The target was a DUF3168 domain-containing protein from Sphingosinicellaceae.

Target sequence: MRPLGNHIHAAILRAIGDSGAFDATDREKPTLTVESMQSTDWASATFIGATHDFNLRITGSRHSVAAALCLLVGNLPDRNIPIAGHIVAEVAVIPGTQYTIGNDMIANSLTVNVLTIMD

Starting nanobody, numbered sequentially along its chain: QVQLVESGGGLVQAGGSLRLSCTASGRTFDLDISAWFRQAPGKEREFLATVFADESTGYYMDSVKGRFTISRDKGKNTVYLQMDSLKPEDTAVYYCTALDLTNDPNLYWGQGTQVTVSS

Co-folded model of the target and the binder:
Amino acid sequence: MRPLGNHIHAAILRAIGDSGAFDATDREKPTLTVESMQSTDWASATFIGATHDFNLRITGSRHSVAAALCLLVGNLPDRNIPIAGHIVAEVAVIPGTQYTIGNDMIANSLTVNVLTIMD
Amino acid sequence: QVQLVESGGGLVQAGGSLRLSCTASGRTFDLDISAWFRQAPGKEREFLATVFADESTGYYMDSVKGRFTISRDKGKNTVYLQMDSLKPEDTAVYYCTALDLTNDPNLYWGQGTQVTVSS
Repeated sequence: MRPLGNHIHAAILRAIGDSGAFDATDREKPTLTVESMQSTDWASATFIGATHDFNLRITGSRHSVAAALCLLVGNLPDRNIPIAGHIVAEVAVIPGTQYTIGNDMIANSLTVNVLTIMD
Repeated sequence: QVQLVESGGGLVQAGGSLRLSCTASGRTFDLDISAWFRQAPGKEREFLATVFADESTGYYMDSVKGRFTISRDKGKNTVYLQMDSLKPEDTAVYYCTALDLTNDPNLYWGQGTQVTVSS
């Protein structure tokens, strides 16, 4: 049985987690939650690949969430994300809805869209 | 439509200070978060500090905490980065950024201003 993009998803999630925005041992850093992951196969005359959508939620203090949003939106699209057998051709980071949870905590939804091409 | 222009960069001796300014232009300025990044040649961009449009206190990465201060002047539509106790490793192009979370989620970038700290 072949996993449907599991190692691709794992590599992309690792890049998000290792962005500098998250550290489970640091109370000043926010928490990342993966709400859903979906992939859609894609082909052209020249290339075979997929698009991958990650629906995420970032939870923490107002400043910690703001820092994470800036880091991900600003840096993730330009990072090299090595994936065996694939090229990451595009990464888009799209912030979504922000809302208050209470006790000086907020949440912000986030979509990461990745285009991969088989190498 | 927002355009960001940085100024205040230049050459300074180690231990010195500079104040960078970032002025937003355009009649539609609907940004929730302002931030500063920097990039030295051949290195990844580094997130430094962020501040909300409705707050006077910023959030800082450890590399600059205690030395740099981000602030806003709402009347002049300007964000500042006061840089004190400068070190040669602070040499970089400094970028002002602003994050729109409301209309068209996107991070806007200035063109950058060079800061060179000599020993």

All structures and binding outcomes described here were predicted by computation, and none was measured.

The first step, T57D in the binder's CDR2, left predicted binding about the same. Both threonine and aspartate hydrogen-bonded to target H63 through their backbone, which probably explains why a new negative charge mattered little. The change was not kept.

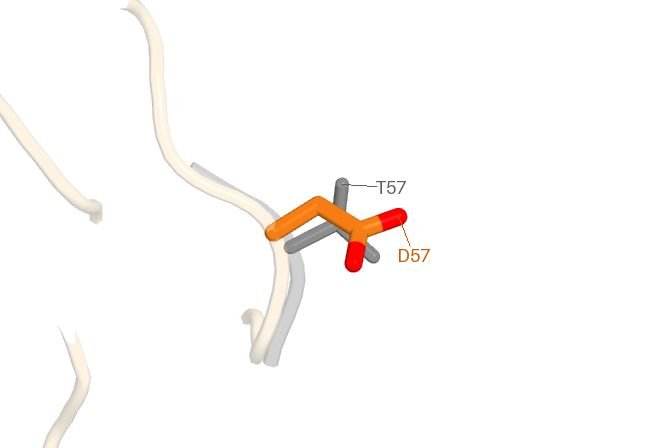
T57D, with the old side chain gray and the new one orange; target residues, blue in close-ups, are too distant to appear here. These views use one predicted model apiece and draw its polar contacts as dashes; the text follows the consensus of the predictions, so the two can differ.

I33L, in CDR1, was predicted to neither stabilize nor destabilize the complex and was set aside. Leucine rested against target A66 as isoleucine had, suggesting that either branching pattern suited this small helical residue. Binder L99 lost its contact with target L69 at no evident cost.

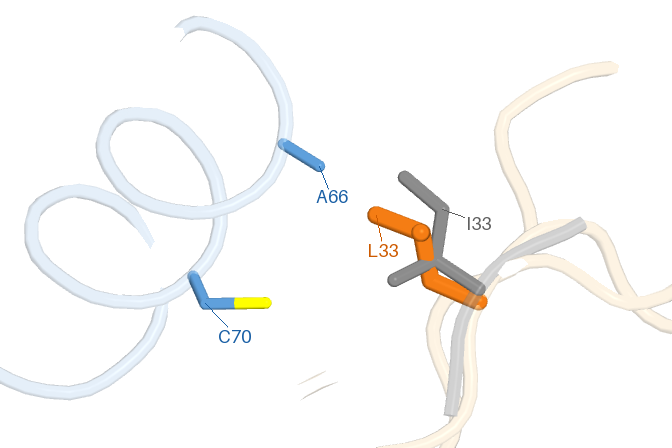
I33L beside target A66 and C70.

With T57N, the nanobody was predicted to bind about as well as before. Asparagine preserved the main-chain hydrogen bond to target H63, although binder L99 again came away from target L69. The starting sequence remained the best design so far.

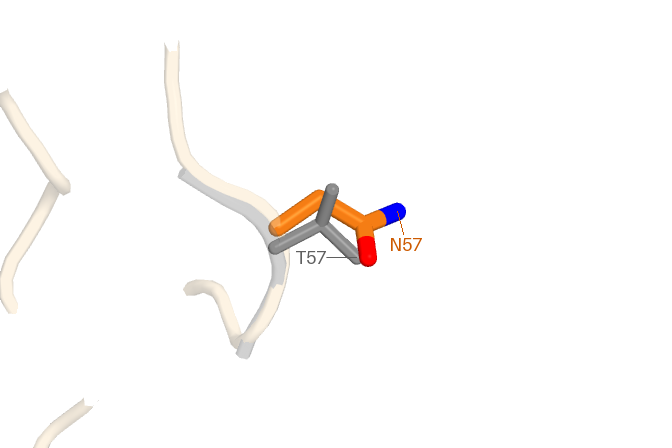
T57N, with no target residue near enough to be drawn.

L99A, in CDR3, was predicted to destabilize the complex greatly and was discarded. Leucine had packed against target L69, whereas alanine made no lasting contact, and the nanobody docked differently. The larger hydrophobic side chain may have helped seat the binder on the target helix.

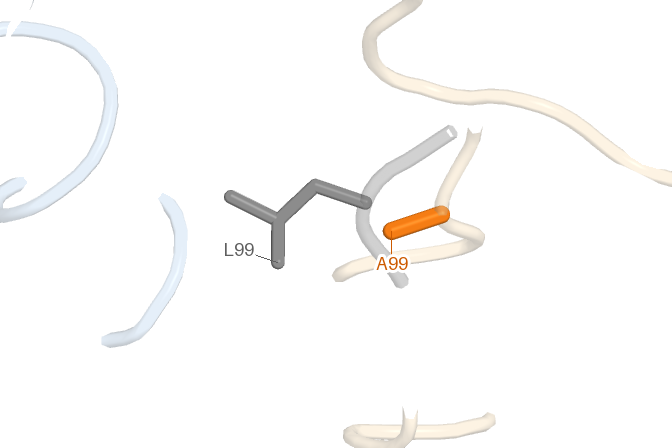
L99A, with the old binder overlaid on the new pose and no target residue close enough to show.

The CDR2 variant E55W was predicted to bind worse, so glutamate was retained. It had formed a salt bridge with target R62 and a hydrogen bond with target H63, while tryptophan found no steady partner. Aromatic bulk was apparently no substitute for a carboxylate beside this basic, polar patch.

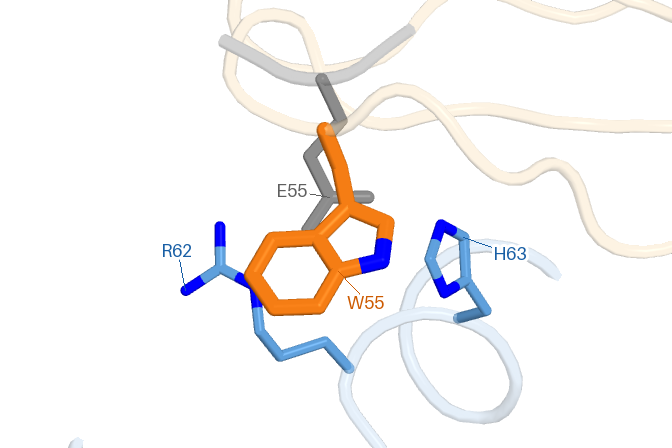
E55W with target R62 and H63.

Predicted binding was essentially unchanged by L31I in CDR1, which was not adopted. Neither side chain engaged the target consistently, as might be expected of a tolerant position. The contact between binder L99 and target L69 disappeared here too.

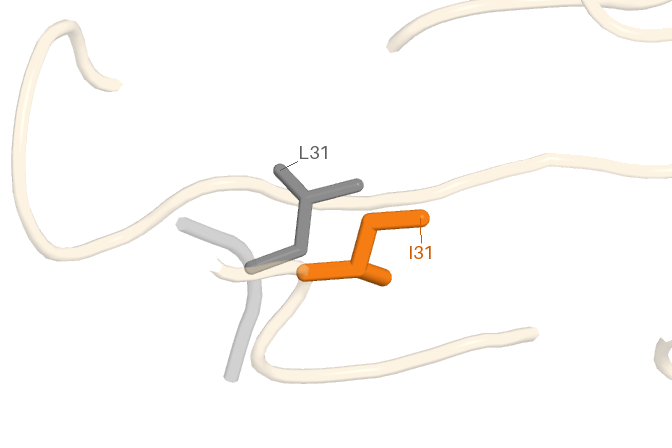
L31I, with no target residue within drawing range.

G58S, in CDR2, was predicted to destabilize the complex and was dropped. Glycine had only grazed target H63, and serine made no persistent contact, so the contacts explained little. One possibility is that the backbone here favored a conformation more accessible to glycine.

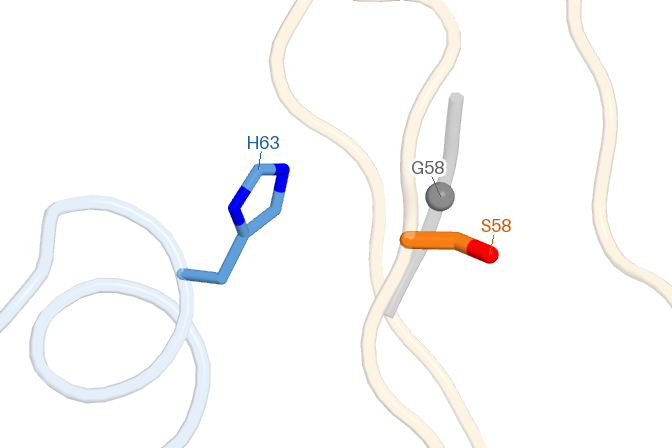
G58S near target H63.

The next step, T50I in CDR2, gave a design predicted to bind worse, and it was not kept. Threonine had lightly brushed target A66, A67 and C70. Isoleucine packed against A66, but binder F47 lost target C70 and binder T57 lost its backbone hydrogen bond to target H63. The larger branched side chain may have disturbed its neighbors' fit.

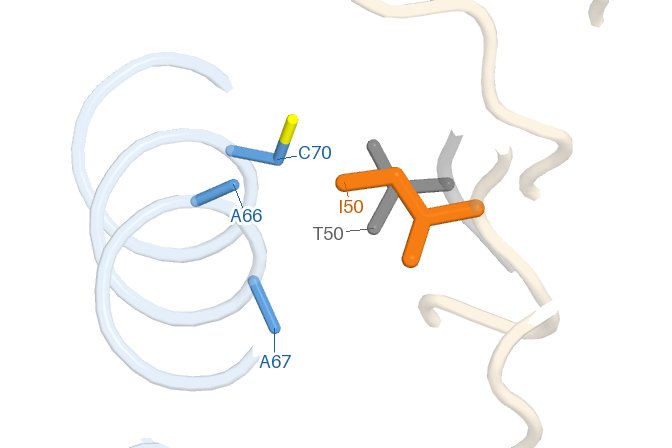
T50I facing target A66, A67 and C70.

L107M, in CDR3, was predicted to stabilize the complex. Leucine had contacted target V73, whereas methionine lay across C70, V73 and G74, and binder F37 gained a contact with target N75. The flexible, unbranched side chain probably followed the nonpolar helix surface more closely. This variant became the best design so far and the basis for subsequent steps.

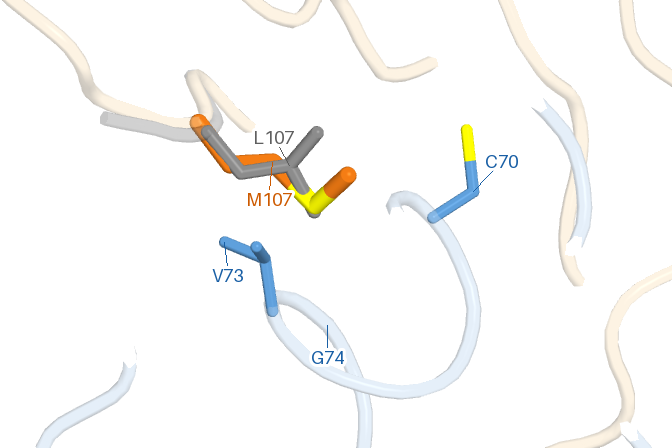
L107M against target C70, V73 and G74.

On that background, the CDR2 variant Y59V was predicted to bind worse and was rejected. Tyrosine had spanned target H63 and A67, but valine reached only H63, and the backbone hydrogen bond from binder T57 to that histidine was lost. Valine seemed too short to cover adjacent helical turns as the ring had.

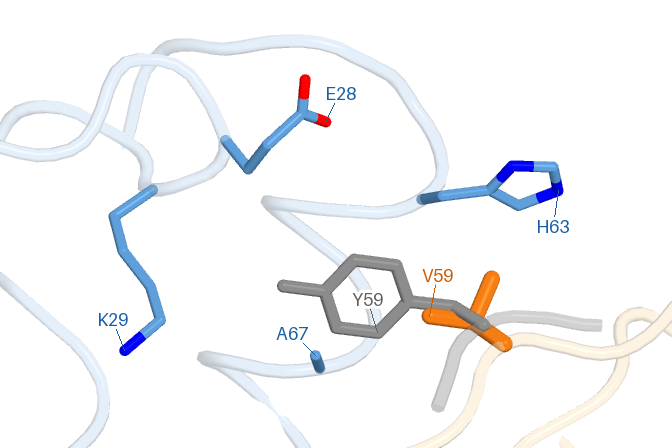
Y59V with target E28, K29, H63 and A67.

L99A, now tried alongside M107, was again predicted to destabilize the complex severely, and leucine stayed. In this background it had touched target L69 and V73, and alanine held neither. Binder I33 gained target C70, but binder F37 lost its packing against target N75, binder R45 lost a hydrogen bond to N75, and binder L101 separated from target P95. These scattered losses suggested that L99 supported the surrounding interface.

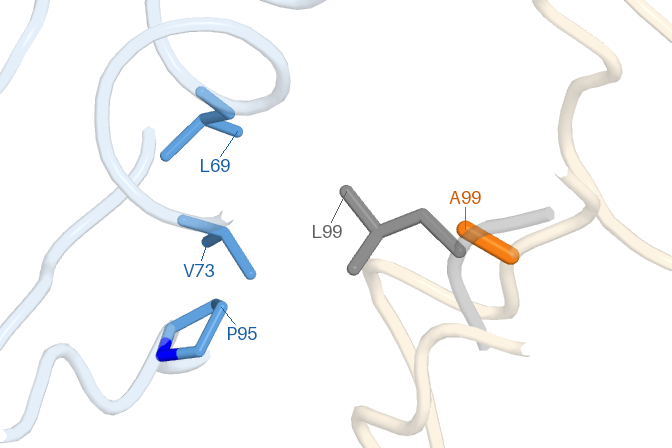
L99A with target L69, V73 and P95.

The M107N variant was predicted to bind far worse than the best design so far, which kept its methionine. Asparagine still touched target V73 but gave up C70 and G74. Binder F37 also lost target N75, and binder L101 lost target L69. A short polar amide was probably ill suited to this largely nonpolar surface.

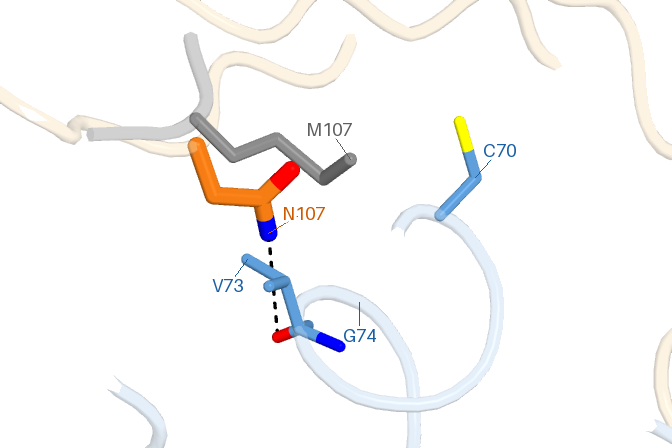
M107N beside target C70, V73 and G74.

With F52W in CDR2, the nanobody was predicted to bind better. Phenylalanine had lain against target R62, H63 and A66. Tryptophan no longer packed against H63, but it retained R62 and A66, reached I106 on a target strand and hydrogen-bonded to the backbone of R62. The indole's broader surface and its NH donor, which phenylalanine lacks, could both have contributed. F52W was carried forward with L107M as the best design so far.

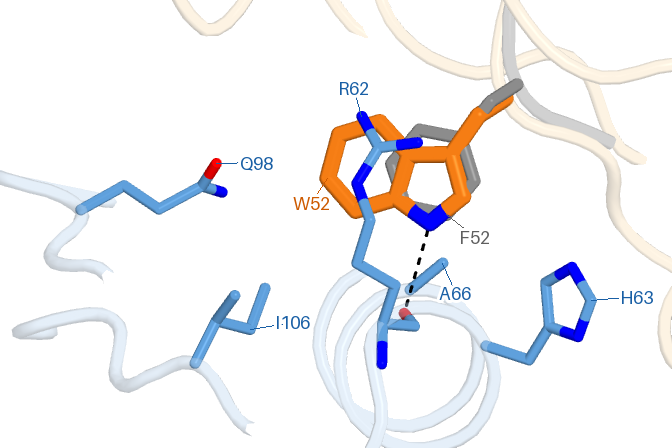
F52W among target R62, H63, A66, Q98 and I106.

T50V made no appreciable difference to predicted stability and was not retained. By this stage threonine packed against target A66 and A67, and the similarly shaped valine did the same. The hydroxyl group therefore appeared dispensable.

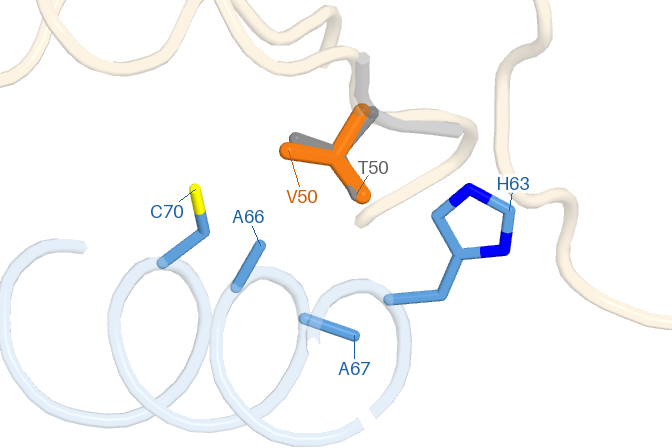
T50V with target H63, A66, A67 and C70.

When I33L was repeated on this design, predicted binding again held level, and isoleucine stayed. Leucine kept target A66 and added L69, while binder T50 exchanged target A67 for C70. Binder L99 and M107 lost target L69 and C70, respectively, so gains and losses may have cancelled.

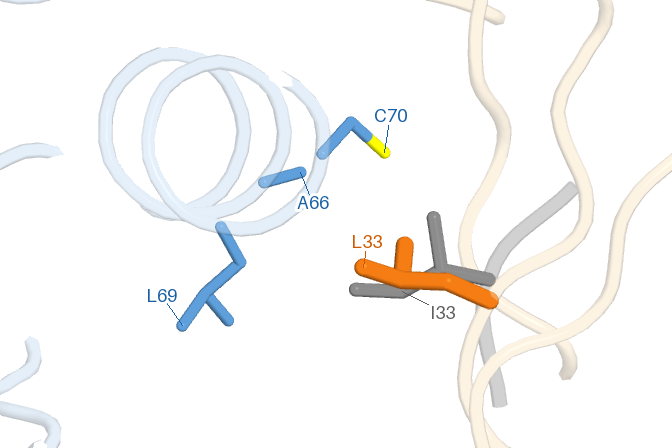
I33L next to target A66, L69 and C70.

The T57L variant was predicted to bind neither better nor worse and was set aside. Its backbone hydrogen bond to target H63 persisted, as it had with aspartate and asparagine. This position seemed to contribute mainly through its main chain.

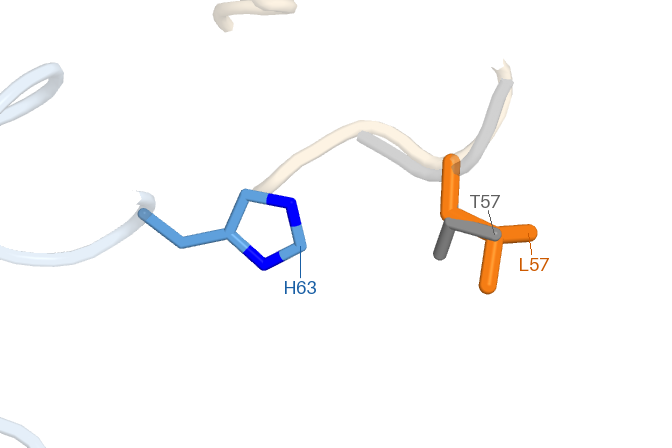
T57L near target H63.

T50E left the predicted stability of the complex about the same and was not adopted. Glutamate kept threonine's contact with target A66 and gave up A67, instead packing against and hydrogen-bonding to target H63. The new bond may have offset the lost packing and the cost of partly burying a charge. Flexibility might explain why glutamate was tolerated and isoleucine was not, although they were tried in different backgrounds.

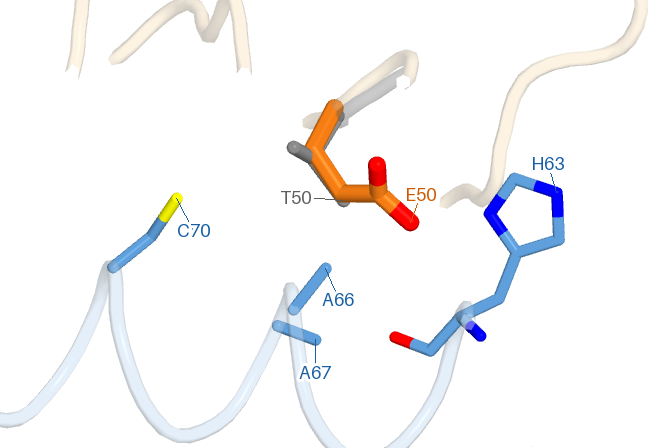
T50E with target H63, A66, A67 and C70.

The best design overall carried F52W/L107M. It was predicted to bind far better than the starting nanobody, and its interface was modelled with confidence.

Final sequence: QVQLVESGGGLVQAGGSLRLSCTASGRTFDLDISAWFRQAPGKEREFLATVWADESTGYYMDSVKGRFTISRDKGKNTVYLQMDSLKPEDTAVYYCTALDLTNDPNMYWGQGTQVTVSS

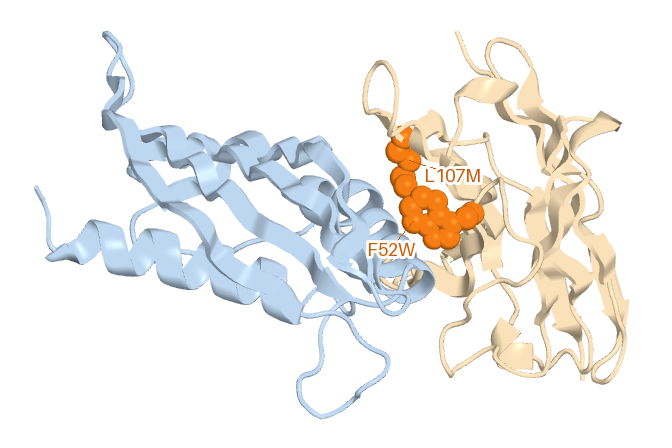
The whole final complex, with the target pale blue, the binder pale orange and the side chains changed by F52W/L107M as orange spheres.

Overall, the predictions favored a binder that covered the target's helical face from R62 to D78, with nonpolar side chains in the middle and complementary charges at the ends. At the R62 end, they favored a large aromatic hydrogen-bond donor at binder position 52, an acid at 55 and a ring at 59 spanning target H63 and A67. Along target L69 to G74, they favored hydrophobic side chains with enough reach: leucine at binder position 99 and flexible methionine at 107.

Other modelled contacts were never tested by a change. Binder D54, R45 and E44 formed salt bridges with target R62, D78 and R79, respectively. The framework aromatics F37, F47 and W109 lined the helix, and binder L101 and P105 covered target P95.

Binder positions 31 and 33 tolerated conservative changes, 57 accepted varied side chains, and 50 accepted valine or glutamate, all without predicted gain. The predictions argued most strongly against truncating L99 or placing a short polar residue at 107. They also disfavored tryptophan at 55, serine at 58, valine at 59 and, at least in the starting design, isoleucine at 50.